Q: The target is a blue (type 1) copper domain-containing protein from Alphaproteobacteria.

Target sequence: MFSEKVVYIDSGDTVFWKATDKGHNVEFVKGAVPTGVEAFKSKLNVDTEYKFSIPGIYAYWCTPHKTMGMIGFVVVGNDLSNFNDVAKKKFLGKSKKIAKTILEQINK

Starting nanobody, numbered sequentially: QVQLQESGGGLVQPGGSLRLSCAASGTLANIYTLGWYRQAPGKERELVASIDGDGDTLYAESVEGRFTISRDNVKNTLYLQMNSLKPEDTAMYYCRDFDGGSWGQGTQVTVSS

A model of the two together, with the target as the first chain:
Amino acid sequence: MFSEKVVYIDSGDTVFWKATDKGHNVEFVKGAVPTGVEAFKSKLNVDTEYKFSIPGIYAYWCTPHKTMGMIGFVVVGNDLSNFNDVAKKKFLGKSKKIAKTILEQINK
Amino acid sequence: QVQLQESGGGLVQPGGSLRLSCAASGTLANIYTLGWYRQAPGKERELVASIDGDGDTLYAESVEGRFTISRDNVKNTLYLQMNSLKPEDTAMYYCRDFDGGSWGQGTQVTVSS
């Protein structure tokens, strides 16, 4: 599991993901990031960092564990303008309830 | 509970190829994420490759470019094509249903001259 499921940062801030356990990576969820954000998919088992420039909500997951609840969200610049695009993303398995709960928290 | 059974392991010379198969007792199409792990003697089990229902794949760096994961939902089988095999690829290989968390019993791959 990612240690924090939702983080709030400013535009220009960097998030770090430490590879403390094997078998994990970080991948942006297609269609659930702000317009203009390029696809991002880190290598398995490596420390990963990403500098967030475009404001909005970014959903991400561990590629192989995307149905097992290993998902997370980064809110950049308190910009919720893409909330509806993120909320319409269909999460599966254990991740469905987790995503619903987190998105309700972001929207309040 | 899905039962998984691997096959296709064996002894091969360095540079050789093998194709592993994983048959599921249930309908493979109902499993969104599948993958292959391996465990060498004295080491922890490690993820080798995964594939999801949309065809999105992920590989360990040590096998990228040499191994190809694929799934055939009609034949109800997950595959791992292993090319350019090296001695460090020697391990017991397991398939995994990531959705349910089930494991196969494993198939041995030995790369030796």

All structures and outcomes here are computed, not measured.

What does L58V do in the binder's CDR2?

A: This candidate is predicted to bind more tightly and becomes the reference. Valine reaches the same target residues as leucine: N25, L44, T63 and P64. Binder contacts from S50 to target P64 and D99 to target T67 disappear, but D56 now meets target T63, E61 rests against target K43, and Y59 forms a backbone hydrogen bond with target L44. A shorter side chain may let the backbones settle closer.

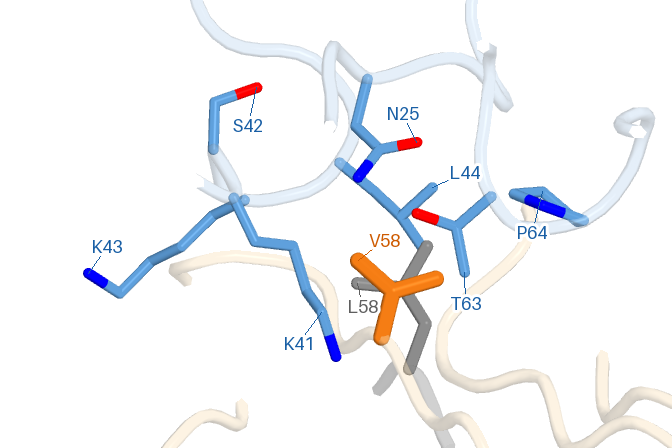
L58V beside target N25, L44, T63 and P64, with the old side chain gray, the new one orange and target residues blue. Throughout, dashed lines are the polar contacts of just the one model drawn; the text counts only contacts that most of the models share.

Q: What about F98H in CDR3?

A: Predicted binding is weaker, so phenylalanine stays. Its ring lies against target P64, H65 and M68, whereas histidine offers a hydrogen bond to the P64 backbone. That bond and a new salt bridge from binder E64 to target K43 apparently cannot replace the nonpolar contact.

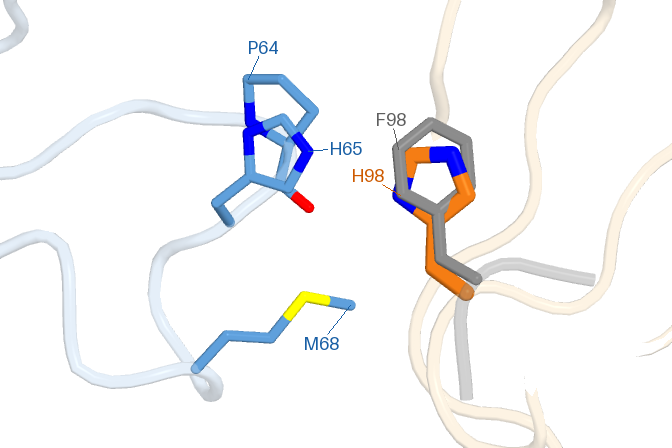
F98H with target P64, H65 and M68.

Q: And D56L in CDR2?

A: It is predicted to diminish binding sharply, and the reference stands. The aspartate forms salt bridges with target K41 and K66, despite the like charge of target E27 nearby. Leucine cannot pair with lysines, which may be why no reliable pose emerges.

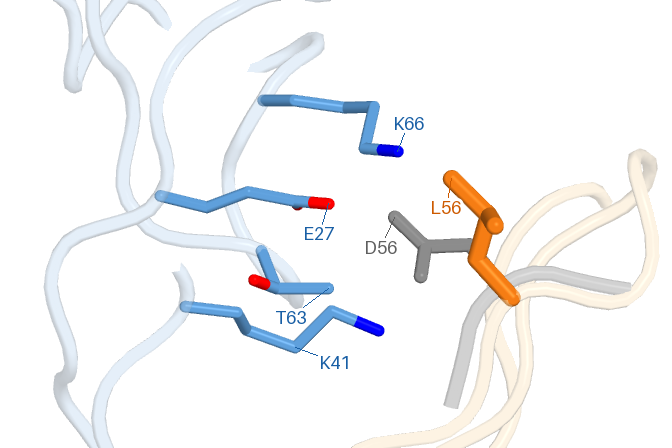
D56L laid onto the earlier pose, near target E27, K41, T63 and K66.

Q: How does V58S fare?

A: Predicted binding is stronger, and this becomes the reference. Serine keeps contact with target L44 and T63 but gives up N25 and P64. The contacts alone do not explain the gain, though a small, polar side chain may fit this spot more easily.

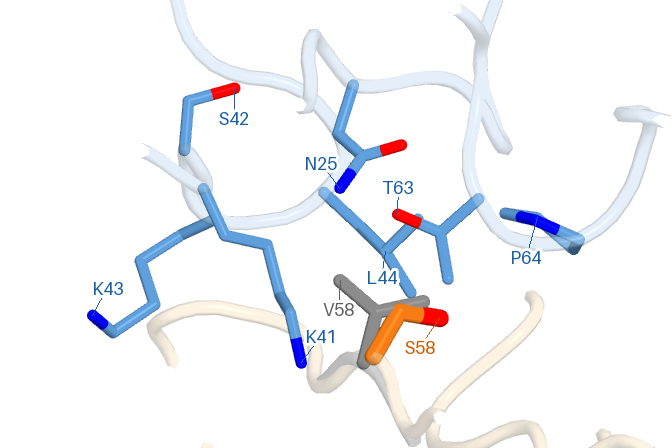
V58S among target N25, L44, T63 and P64.

Q: What happens with S50T in CDR2?

A: The candidate is predicted to bind far more weakly, so serine remains. S50 only grazes target P64, yet with threonine the complex has no dependable pose. There may be no room for the added methyl group.

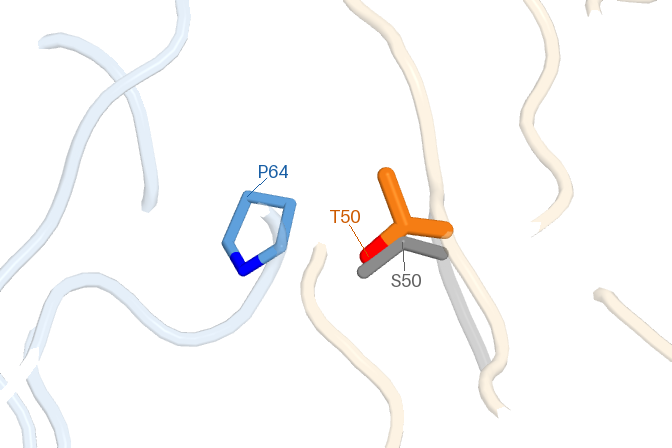
S50T next to target P64.

Q: And Y59I, also in CDR2?

A: It is predicted to boost binding and joins S58 in the reference. The backbone hydrogen bond to target L44 persists, and isoleucine adds contact with target K43. It plausibly suits the nonpolar stem of that lysine, and its branched shape favors an extended backbone.

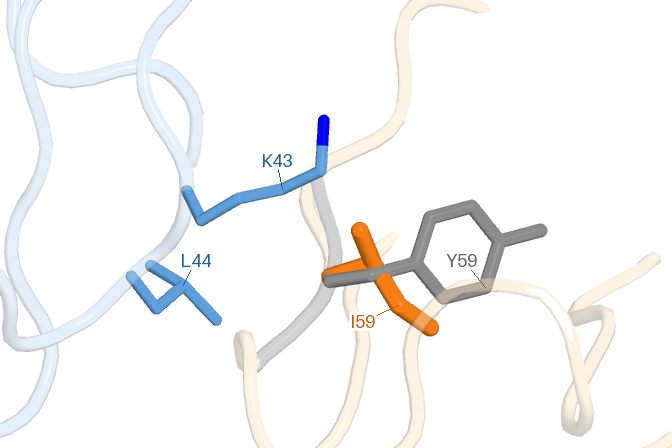
Y59I with target K43 and L44.

Q: What does S58L do?

A: Predicted binding is much weaker, and S58 is kept. Leucine regains target N25 and P64, and binder D99 again hydrogen-bonds to target T67. However, binder I59 loses both its contact with target K43 and its backbone bond to L44, while binder E61 leaves target V46. The bulk seems to push the neighboring stretch away from the target.

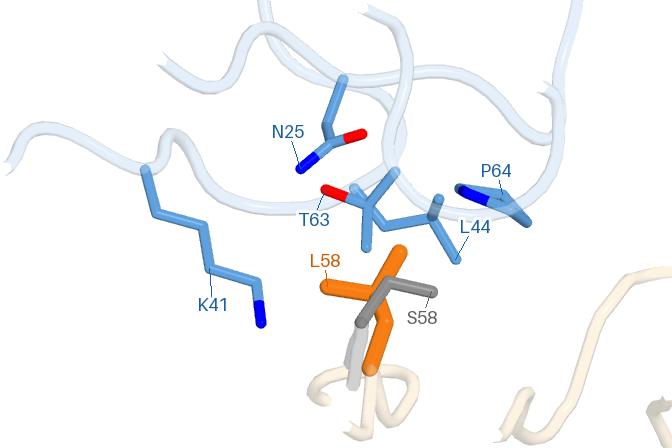
S58L amid target N25, K41, L44, T63 and P64.

Q: How about D56A?

A: This candidate is predicted to bind far more weakly and is set aside. Alanine removes the salt bridges to target K41 and K66, and no convincing pose is found. Since a small residue fares like leucine, lost charge is a likelier cause than crowding.

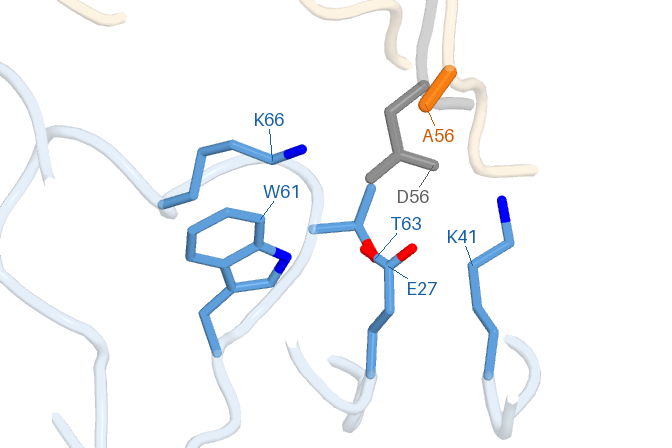
D56A near target E27, K41, W61, T63 and K66.

Q: And D56P?

A: It is predicted to diminish binding greatly, so aspartate stays. Proline offers no charge to target K41 and K66 and also constrains the loop's backbone. The model cannot place this variant with confidence.

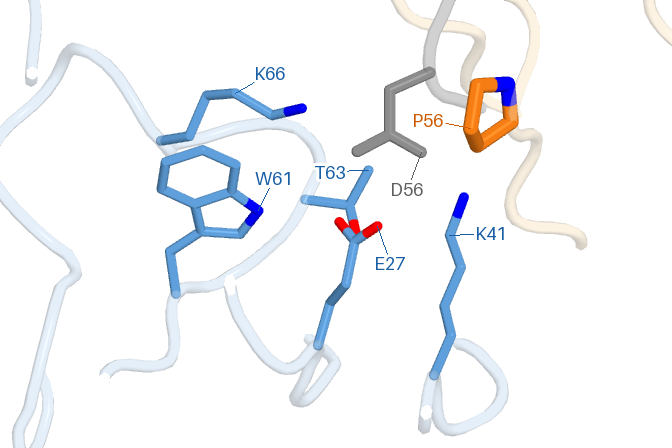
D56P near target E27, K41, W61, T63 and K66.

Q: What comes of Y32Q in CDR1?

A: Predicted binding is much weaker, leaving the reference unchanged. Tyrosine lies against target T67 and L92, while glutamine merely brushes T67. A flexible, polar side chain seems a poor substitute for the ring's broad face.

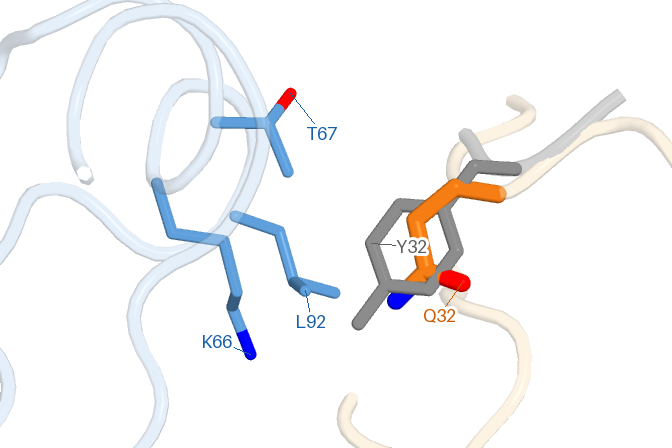
Y32Q with target K66, T67 and L92.

Q: What about F98L?

A: The candidate is predicted to bind more tightly and becomes the reference. Phenylalanine presses on target P64 and H65, whereas leucine touches these and M68 only lightly. Meanwhile, binder A60 gains contact with target L44, and binder D99 recovers its hydrogen bond to target T67. A smaller nonpolar residue may allow the surrounding interface to seat better.

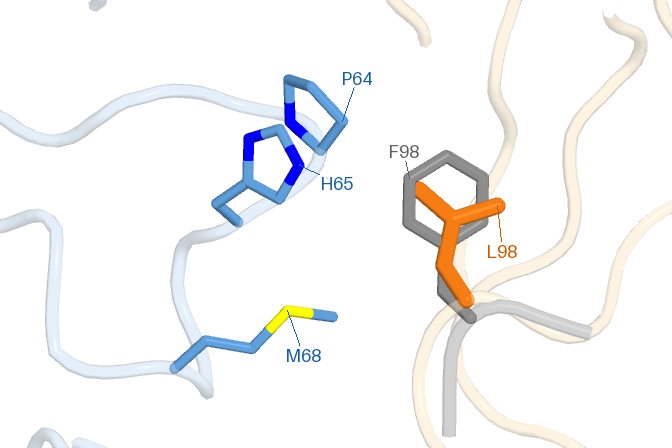
F98L beside target P64, H65 and M68.

Q: And L98G?

A: Predicted binding is far weaker, so leucine is retained. Glycine gives up the light contact with target P64, H65 and M68, and no trustworthy pose remains. It may leave a gap or make CDR3 too flexible.

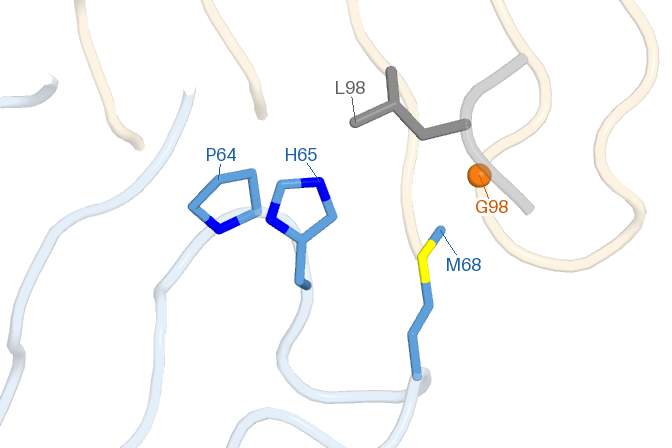
L98G beside target P64, H65 and M68.

Q: How does S50G fare?

A: It is predicted to diminish binding steeply and is not carried forward. In the current reference, serine sits against target P64. Glycine has no side chain to do so, and the binder's placement becomes uncertain.

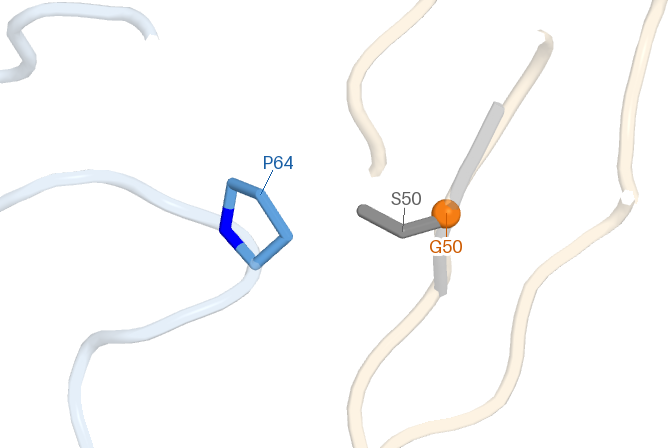
S50G laid onto the earlier pose, next to target P64.

Q: What about S50D?

A: This candidate is predicted to bind much more weakly, and S50 stays. No reliable pose is found. Aspartate would put a charge against the nonpolar ring of target P64, where shedding water is probably costly.

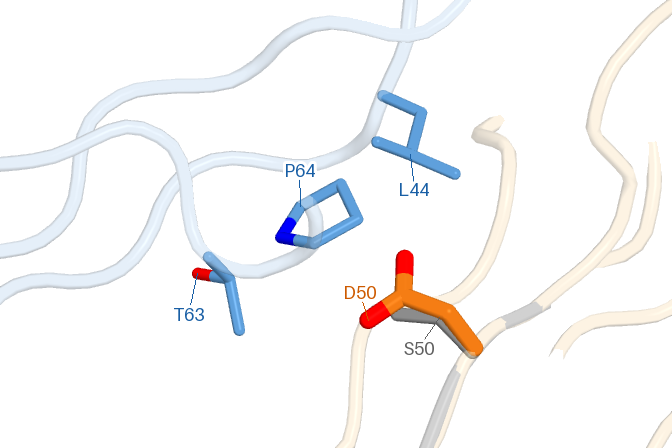
S50D laid onto the earlier pose, near target L44, T63 and P64.

Q: What does Y32L do?

A: Predicted binding is far weaker, so tyrosine remains. Leucine holds no stable contact in place of those with target T67 and L92, and binder T33 and S50 both lose target P64. Taken with glutamine, this suggests that the ring's reach and shape matter beyond nonpolar character.

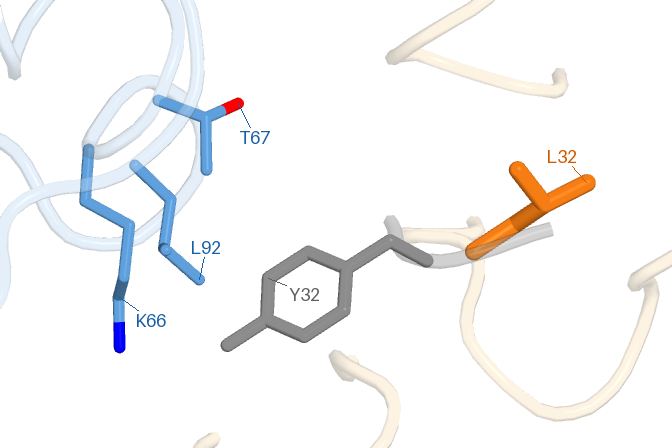
Y32L with target K66, T67 and L92.

Q: And S50P?

A: It is predicted to diminish binding heavily, and the reference stands. Serine's contact with target P64 gives way to an unresolved pose. Proline lacks a backbone NH and may distort the binder's strand here.

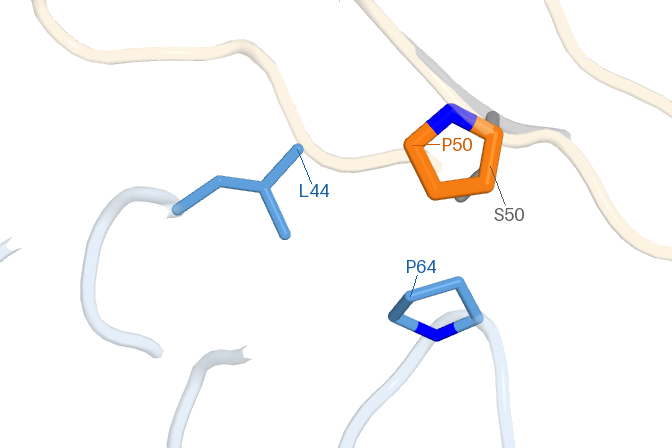
S50P laid onto the earlier pose, near target L44 and P64.

Q: How about L98R?

A: The candidate is predicted to bind far more weakly, so L98 is kept. Arginine brings a long, charged side chain to where leucine skims target P64, H65 and M68. That largely nonpolar patch probably cannot accommodate it, and no credible pose appears.

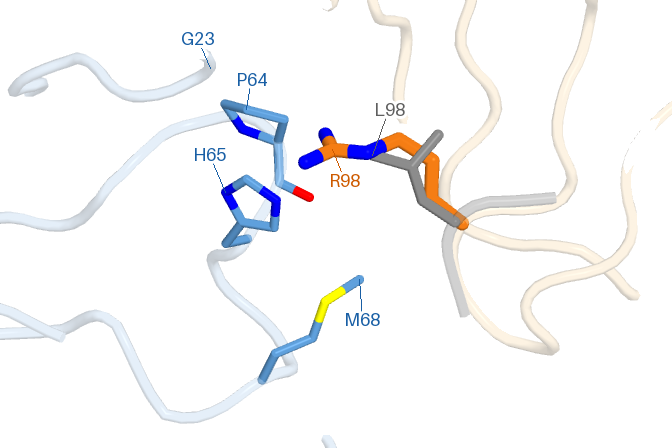
L98R laid onto the earlier pose, near target G23, P64, H65 and M68.

Q: What happens with D99E in CDR3?

A: Predicted binding is about the same, and the reference keeps aspartate. Both acids hydrogen-bond to target T67, so the extra length appears to be tolerated without adding anything.

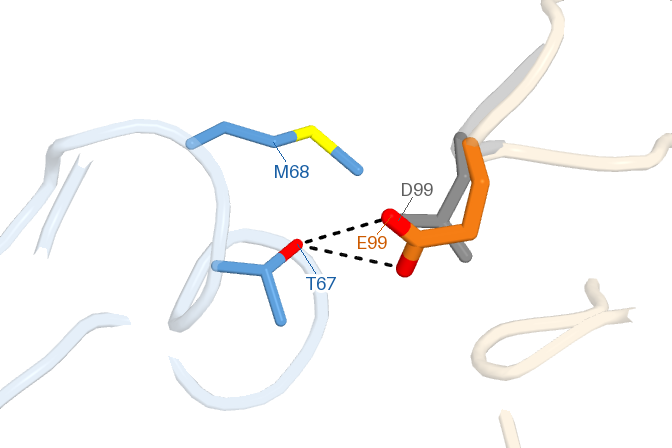
D99E with target T67 and M68.

Q: Which design is best overall?

A: The one carrying L58S+Y59I+F98L relative to the start. It is predicted to bind far more tightly than the starting nanobody, and its interface is modelled with confidence.

Final sequence: QVQLQESGGGLVQPGGSLRLSCAASGTLANIYTLGWYRQAPGKERELVASIDGDGDTSIAESVEGRFTISRDNVKNTLYLQMNSLKPEDTAMYYCRDLDGGSWGQGTQVTVSS

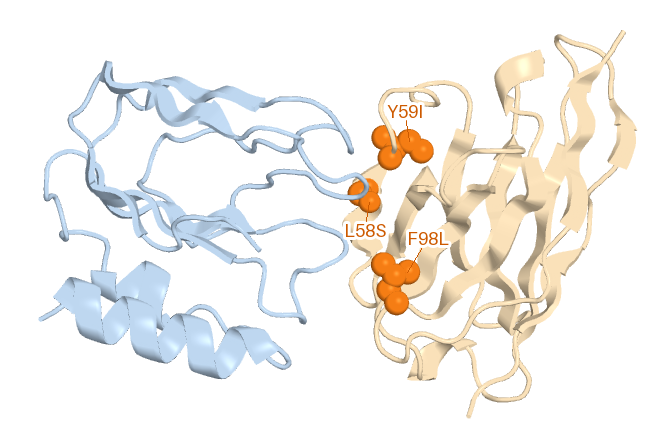
The final complex, with the target pale blue, the binder pale orange and side chains that differ from the start as orange spheres.

Q: What does this target want from a binder?

A: The predictions favor acidic residues facing its lysines. Binder D56 pairs with target K41 and K66, and every uncharged replacement tried is predicted to weaken binding greatly. Binder D52 also pairs with target K66, and binder E46 with target K22, though neither is varied here.

They also favor a close approach to the target's K41 to L44 stretch, which binder T57, I59 and E61 hold through backbone hydrogen bonds. That calls for a small residue at binder position 58, where serine does best, and isoleucine over tyrosine at 59.

Around target P64, which binder T33 and L47 also contact, the fit appears exacting. Serine is preferred at binder position 50 over threonine, glycine, aspartate and proline. Position 98 does best with a medium-sized nonpolar residue, with leucine ahead of phenylalanine, and histidine, glycine and arginine disfavored. Binder 32 favors tyrosine against target T67 and L92, while either acid serves at 99.

The changes to avoid are removing the charge at 56, adding bulk at 58, replacing the ring at 32 with glutamine or leucine, and placing a charge against target P64.